# Swapping residues in an antibody against a GreA/GreB domain protein

The starting design was an antibody Fv that sat with its heavy-chain (HC) CDR-H3 against a hydrophobic patch and its light-chain (LC) CDR-L2 alongside. Its target was a transcription elongation factor GreA/GreB C-terminal domain-containing protein from Bdellovibrionota. Every structure and binding outcome here was computed, not measured.

Target: MDDHIILVTKKDLLRISHVLSFQGSDEFESLELELDRAKVLENDCVPADLVTMNSKFQFLNLQDDKEMTISLVYPSDSNFAEGKISVLAPLGSALLGLRVGQSINWMFPDGQTKTLKITRMLYQPEESEDWHL

Starting design: VH: EVQLQQSGAELVRPGASVKLSCTASGFTDTDNLMHWVKQRPEQGLEWIGRINLDDGSTEYDPSFQGKATITADTSSNTAYLELSSLTSEDTAVYYCTRMFWLLPNPFVYWGQGTSVTVSS VL: DIQMTQSPASLSASVGETVTITCRASGNIGNDLAWYQQKQGKSPQLLVYNARLLFDGVPSRFSGSGSGTQYSLKINSLQPEDFGSYYCQHYDGGKGFTFGGGTKLEVK

Computed backbone of the complex, before any changes:
């Protein structure tokens, strides 16, 4: 999972790298390493089911079958009440570059680790040709 | 829209007991833990314990065992904090608080607090 | 059990100044640290989680930093609404919850 090569758009790579340039050098090492290893995609090669910046998608919690909807956003757009999760937050960093059908393990507030599976892409800027996002 | 509503202020005698309530509304996430925190006048915050509103299981800080009892009514999404054998040390504001599952376990939502005054 | 030592206990500053509050853990806590603001007569409010990430709506003049056992909250260019009390908190997998002793930030 963490040793897989993620896919990232050139736009997202540049924007995330810019955001990281304002952070301390050691604060986001894991995300920086993932980006250094990433396969950079051109606009016409982006899979429609890829989690990209500003995409909106659904998770299924495999333990209780509940669905949740989130968006992956830049830090200034963070809004937990609306499910908008910063790429710098631990969950957001783990989601970047995943595809529908892939899962992550997430530690819930009760201390238990649960499996969250991405089940549906609801909105992807690249698919919608919203290149300014 | 997410809210934690606590019961009103209490003025009680030493040696008595008091039962405080906290009702959760607007939560749609899969985690249903309610925590209680104590704050004495001009002092810091102390974690008392927690309850799972779904199954009633509890965990307490050792310093509050025998003093605090946390219960719940799962049908109304309400947690209760009962304090026994009250002394002046129990004069404090008591908060209920909850985490948000998308974050690594900080207290995101806080009730307004319930003031308990123990006076002779 | 992790102990949290917060300093200073009180601090006087003027609007426009920059202040730093520190929190020391008795052992390595990694990124499992939060900062809270509590204004007089109000509930605590989350400011920073994961040691350095700002919660929603928190102004960029706030910043958290640190690692291992030493952590800081910095407030650049204090505003009138920033006066109040500040607390650090260690958290551990939905279990251990240890607060620092607090810092009261008062207007000079």
């Amino acid at each position: 999972m963490d040793d897989h090569i993620i896919l990232v758009t050139k736009k997202d790579l540049l924007r995330i790298s810019h955001v990281l340039s304002f952070q301390g050098s050691d604060e986001f090492e894991s995300l920086e390493l993932e980006l250094d290893r990433a396969k950079v995609l051109e606009n016409d090669c982006v899979p429609a089911d890829l989690v990209t910046m500003n995409s909106k998608f659904q998770f299924l919690n495999l333990q209780d079958d509940k669905e949740m909807t989130i968006s992956l956003v830049y830090p200034s757009d963070s809004n937990f009440a609306e499910g908008k999760i910063s790429v710098l937050a631990p969950l957001g960093s783990a989601l970047l570059g995943l595809r529908v059908g892939q899962s992550i393990n997430w530690m819930f507030p009760d201390g238990q680790t649960k499996t969250l599976k991405i089940t549906r892409m609801l909105y992807q800027p690249e698919e919608s040709e919203d290149w300014h996002l | 829209e997410v809210q934690l509503q606590q019961s009103g202020a209490e003025l009680v005698r030493p040696g008595a007991s008091v039962k405080l309530s906290c009702t959760a509304s607007g939560f749609t996430d899969t985690d249903n833990l309610m925590h209680w925190v104590k704050q004495r006048p001009e002092q810091g915050l102390e974690w008392i314990g927690r309850i799972n509103l779904d199954d009633g299981s509890t965990e307490y800080d050792p310093s509050f065992q025998g003093k605090a009892t946390i219960t719940a009514d799962t049908s109304s999404n309400t947690a209760y904090l009962e304090l026994s054998s009250l002394t002046s040390e129990d004069t404090a504001v008591y908060y209920c608080t909850r985490m948000f599952w998308l974050l690594p376990n900080p207290f995101v939502y806080w009730g307004q607090g319930t003031s308990v005054t123990v006076s002779s | 059990d992790i102990q949290m030592t917060q300093s200073p206990a009180s601090l006087s500053a003027s609007v426009g100044e920059t202040v730093t509050i520190t929190c020391r853990a008795s052992g390595n806590i990694g990124n499992d640290l939060a900062w809270y603001q509590q204004k007089q007569g109000k509930s605590p409010q989350l400011l920073v989680y994961n040691a350095r990430l700002l919660f929603d709506g928190v102004p960029s003049r706030f910043s958290g930093s640190g690692s291992g056992t030493q952590y800081s909250l910095k407030i650049n260019s204090l505003q009138p609404e920033d006066f109040g009390s500040y607390y650090c908190q260690h958290y551990d997998g939905g279990k251990g919850f240890t607060f620092g002793g607090g810092t009261k930030l008062e207007v000079k």

Numbering is sequential along each chain, and binder residues carry HC or LC. HC W101 lay against target M68, W106, F108 and L116, while both chains surrounded target F80. Each variant was built on the current lead, initially this design.

## HC R50N/N105F and LC D56V/G94L

In this variant, predicted binding was far weaker than in the starting design, and no reliable pose emerged. Of the four original residues, only LC D56 had been firmly engaged, hydrogen-bonding to target S78 and the F80 backbone. Valine's side chain cannot do that, making it the main suspect.

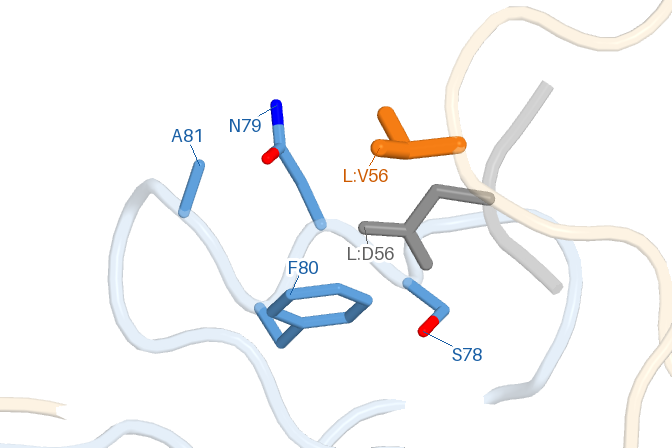
LC D56V near target S78, N79 and F80, with the old side chain gray, the new orange and target residues blue. Dashes in these pictures mark polar contacts in a single prediction; the text goes by what most predictions agree on, which may be fewer bonds.

## HC T30S/D31N/M99A and LC G93L

Incorporating these swaps was predicted to reduce affinity. HC S30 gained hydrogen bonds to target N61 and D64, but HC N31 and HC A99 largely let go of target P109. LC L93 touched target M107 and P109 while losing a backbone hydrogen bond to G111. The losses apparently outweighed the gains.

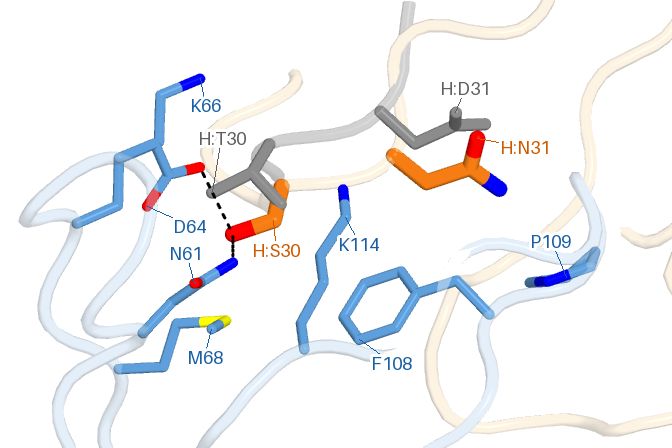
HC T30S/D31N near target N61, D64, K66 and P109.

## LC Y49H/G93L

This pair gave a likely poorer binder than the current lead. LC H49 still met target F80, though with a smaller ring. LC L93 again traded the bond to target G111 for contact with M107. Either change could have been responsible.

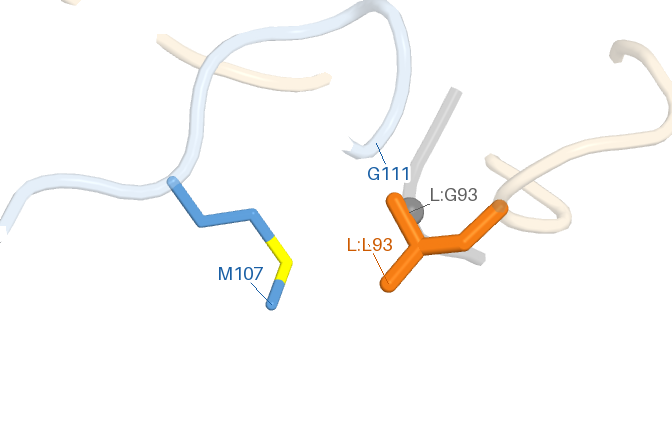
LC G93L beside target M107 and G111.

## HC T30D/D54E/S57D/M99G

These swaps left modelled binding about the same and were not kept. HC D30 formed a salt bridge with target K66 and a hydrogen bond to N61, but approached the like-charged D64. HC G99 lost target P109. Gains and costs may have cancelled.

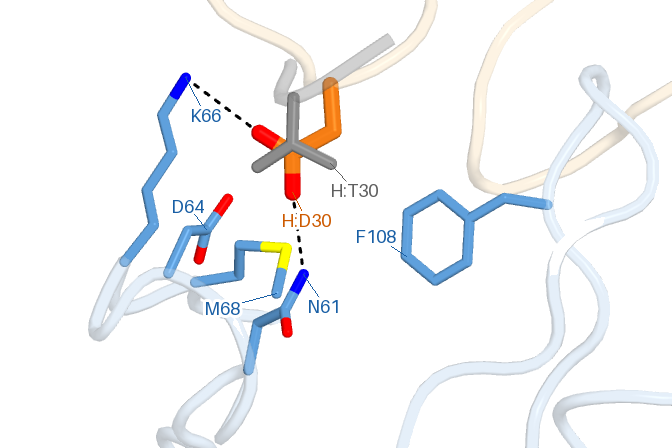
HC T30D among target N61, D64 and K66.

## HC L33Q/L103R

With these swaps, the computed bond with the target was weaker. HC Q33 only grazed target D110, where leucine had rested, and HC R103 met target M107 instead of F80. Polar replacements probably sacrificed useful packing by the leucines.

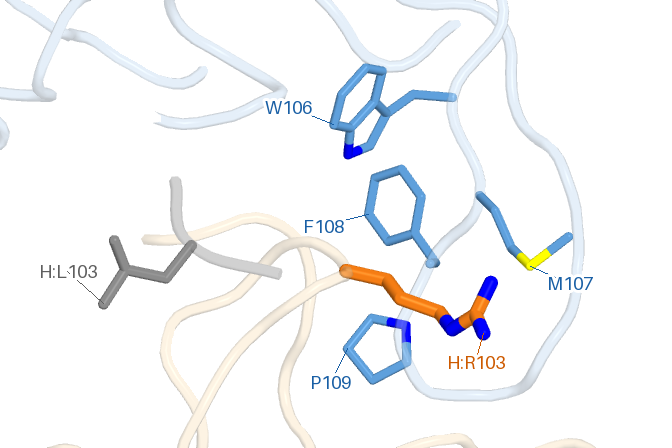
HC L103R near target W106 and M107, with the old binder laid onto the new pose.

## HC D31F/F100L

Introducing this pair was predicted to boost affinity, and the variant became the current lead. HC F31 replaced a charge beside target P109 with an aromatic ring, generally a good partner for proline. HC L100 retained target F80, which HC L102 now also reached. Neither swap was tested alone.

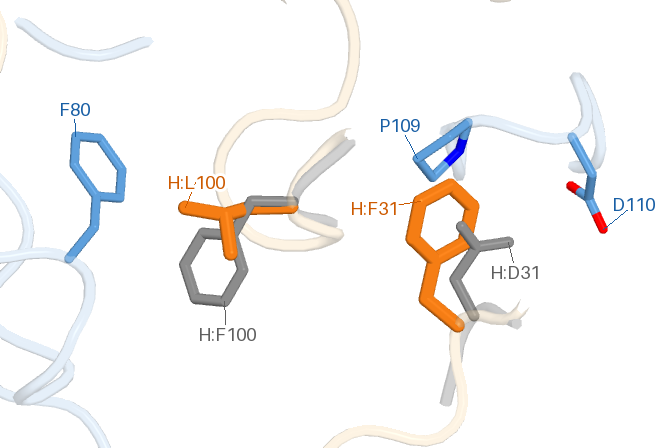
HC D31F/F100L with target F80, P109 and D110.

## HC L103A and LC R52S/L53F/D56N

This combination was likely a far poorer binder and could not be placed with confidence. It removed the charge that LC R52 had paired with target E27 and shortened HC L103, a partner of target F80. It also altered LC L53 and LC D56, both interface residues, so blame could not be assigned.

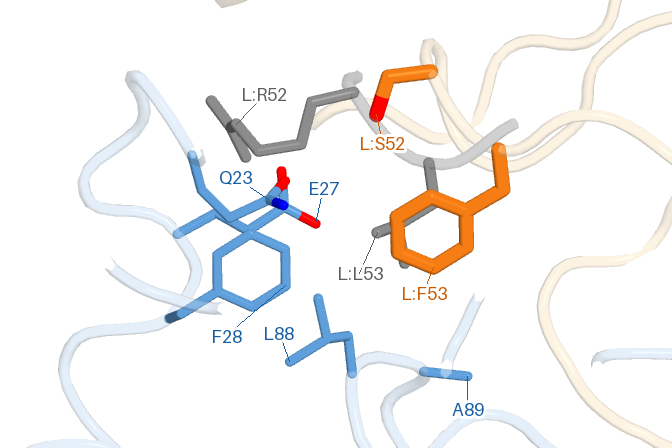
LC R52S/L53F near target E27, F28, L88 and A89.

## HC L100Y/L102I/L103G and LC F55Y

These swaps rendered the binder less potent in the prediction. HC Y100 added target I85, but HC I102 shifted from target F80 and I85 to F59 and L91, and HC G103 lost target F80. HC W101 also lost its backbone hydrogen bond to target W106, suggesting an unsettled loop.

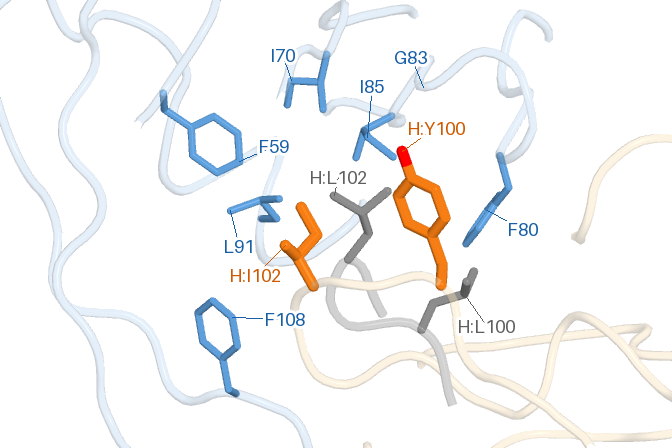
HC L100Y/L102I among target F59, F80, I85 and L91.

## HC L33M/W101Y and LC Y49F/G93I

In this variant, modelled binding was far weaker. HC W101 had touched target F59, M68 and F108 and hydrogen-bonded through its backbone to W106; tyrosine kept only F108. The smaller ring probably underfilled the patch, although HC M33 and LC F49 also shed contacts.

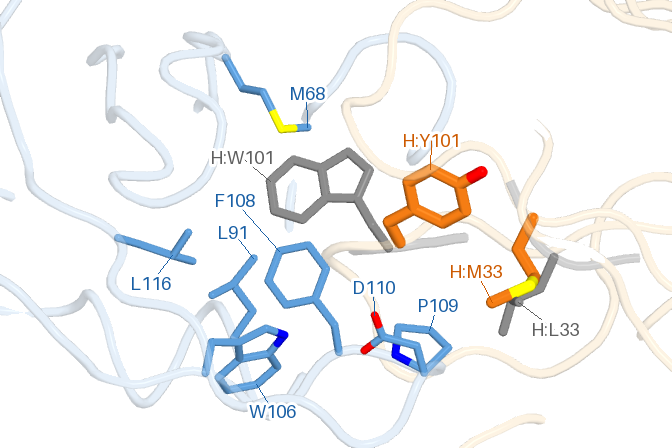
HC L33M/W101Y near target M68, W106, F108 and D110.

## HC M34I/D54E/M99A/P106A

Incorporating these swaps raised predicted affinity, and all were carried forward. HC E54, longer than aspartate, formed a salt bridge with target K66, though the same swap had made no steady contact earlier. HC A99 kept target P109, and HC W101 gained target L91 and W106. HC I34 and HC A106 stayed off the target, so any contribution was presumably indirect.

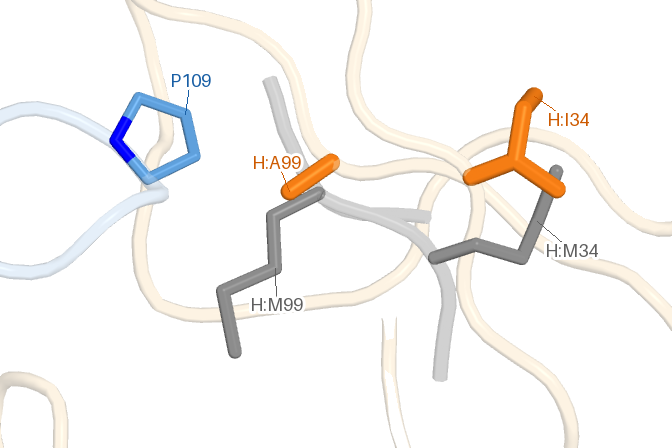
HC M34I/M99A shown with target P109.

## LC F55Y/G93S

This pair was likely on par with the current lead and was not kept. LC Y55 rested on target F80 as phenylalanine had, suggesting that either ring could serve. LC S93 sat more firmly against target M107, without evident benefit.

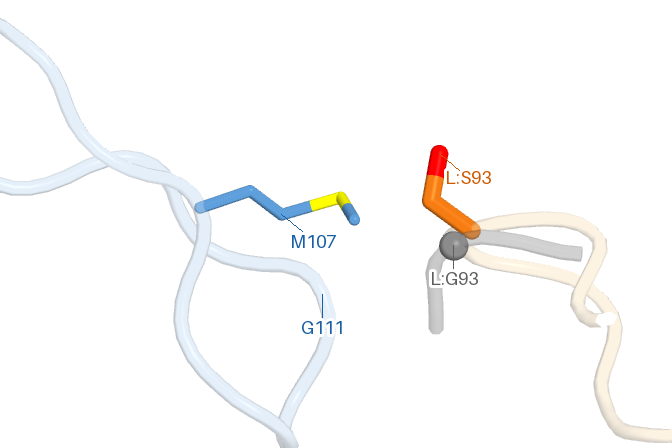
LC G93S beside target M107 and G111.

## HC F31I/P104I and LC R52W/D56Y

These swaps made the modelled binder far less potent, with no dependable pose. HC F31 and HC P104 had both covered target F108 and P109, while LC R52 and LC D56 had supplied a salt bridge and hydrogen bonds. Disturbing both regions together was probably too much.

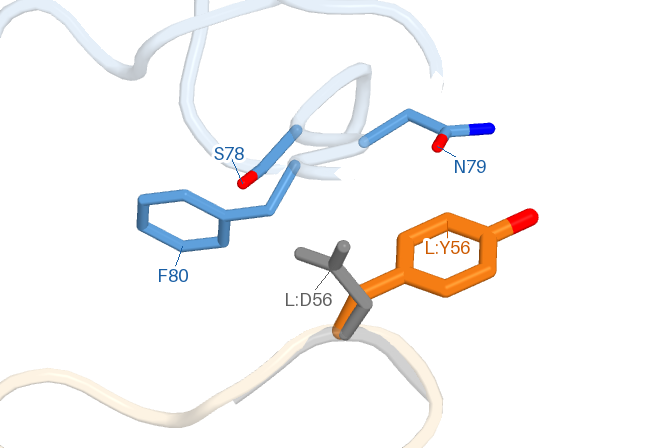
LC D56Y near target S78, N79 and F80, with the variant laid onto the earlier design's pose.

## HC L102F and LC Y91D

Here the predicted bond with the target was weaker. HC F102 kept leucine's partners, target F80 and I85. LC D91, however, lost tyrosine's hydrogen bonds to the target backbone at P109 and G111. Aspartate's short reach offered the more visible explanation.

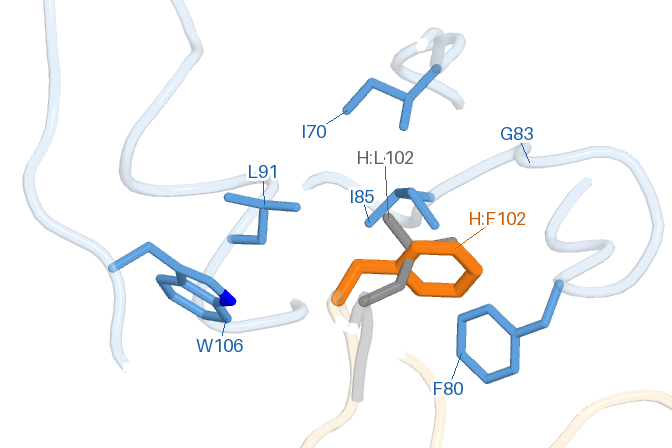
HC L102F among target I70, F80, I85 and L91.

## HC F31Y/L103N/Y109W and LC D56F

Introducing these swaps was expected to cut affinity sharply, and the pose was uncertain. Phenylalanine could not supply the side-chain hydrogen bonding of LC D56, and HC N103 put a polar group where leucine had met target F80. Both plausibly contributed.

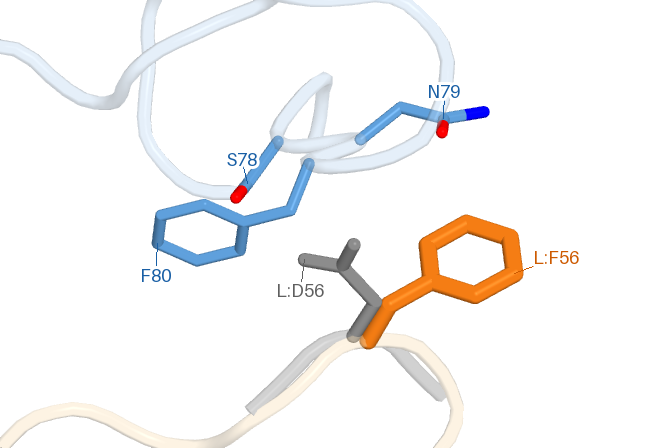
LC D56F near target S78, N79 and F80, with the variant overlaid on the earlier design's pose.

## HC S57D/L102M/F107L and LC N50W

This variant was likely a better binder and became the current lead. HC M102 kept target F80 and I85 and added I70 and L91, perhaps because flexible methionine could follow the hydrophobic surface. LC W50 offered target P90 a broad ring in place of an amide, and may have shared the credit. Neither HC D57 nor HC L107 made lasting target contact.

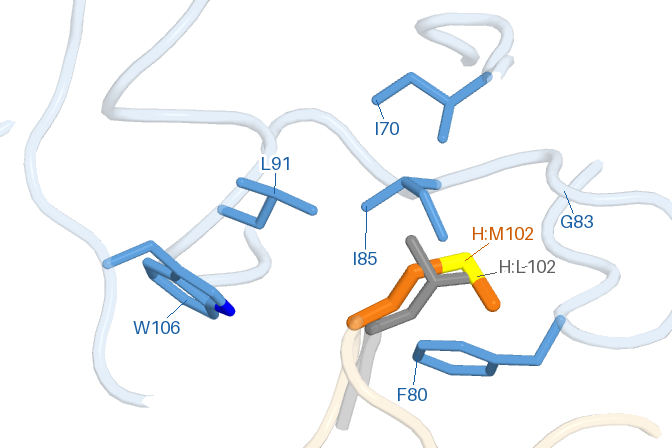
HC L102M among target I70, F80, I85 and L91.

## HC M102F and LC L53I

This pair rendered the binder far less potent by prediction. HC F102 lost target I70 and L91, whereas LC I53 retained target F28, L88 and A89. That pointed to the rigid ring fitting less well than methionine, although a cost from isoleucine was not excluded.

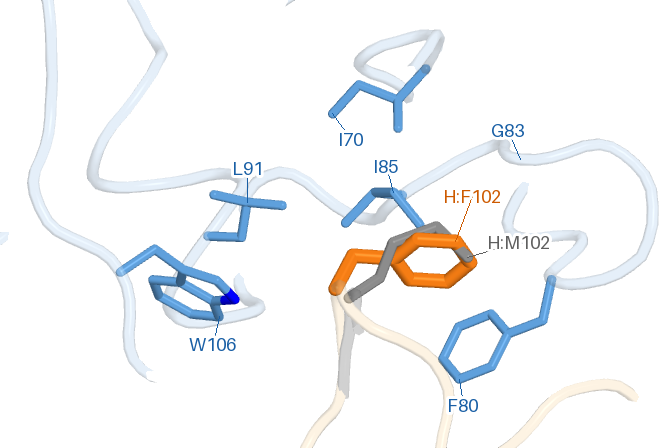
HC M102F among target I70, F80, I85 and L91.

## The final design and what the target wants

The best design carried HC D31F/M34I/D54E/S57D/M99A/F100L/L102M/P106A/F107L and LC N50W. It was predicted to bind far better than the start, with a confidently modelled interface.

Final design: VH: EVQLQQSGAELVRPGASVKLSCTASGFTDTFNLIHWVKQRPEQGLEWIGRINLEDGDTEYDPSFQGKATITADTSSNTAYLELSSLTSEDTAVYYCTRALWMLPNALVYWGQGTSVTVSS VL: DIQMTQSPASLSASVGETVTITCRASGNIGNDLAWYQQKQGKSPQLLVYWARLLFDGVPSRFSGSGSGTQYSLKINSLQPEDFGSYYCQHYDGGKGFTFGGGTKLEVK

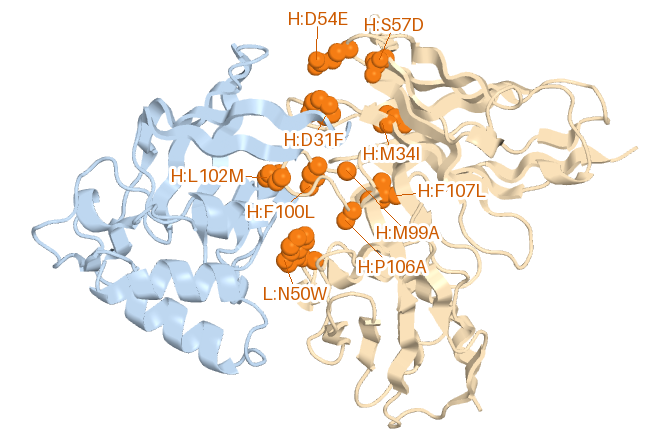
The final complex, with the target pale blue, the binder pale orange and side chains that differ from the start as orange spheres.

The predictions favored a hydrophobic CDR-H3, with a large ring at HC W101 against target M68, W106 and F108, a flexible chain at HC M102 reaching target I70 and L91, and HC L103 on target F80. Improved variants also set aromatics against target prolines: HC F31 on P109 and LC W50 on P90.

Around that core, they favored specific polar partners: LC D56 for target S78 and the F80 backbone, LC R52 for target E27, HC E54 for target K66, and LC Y91 for the target backbone at P109 and G111.

They argued most consistently against replacing LC D56, since every variant that did so lacked a reliable pose. They also disfavored shrinking HC W101 or LC Y91, putting phenylalanine at HC 102, making HC 103 small or polar, and adding hydrophobic bulk at LC 93. Because the swaps always came in groups, each of these preferences remains an inference.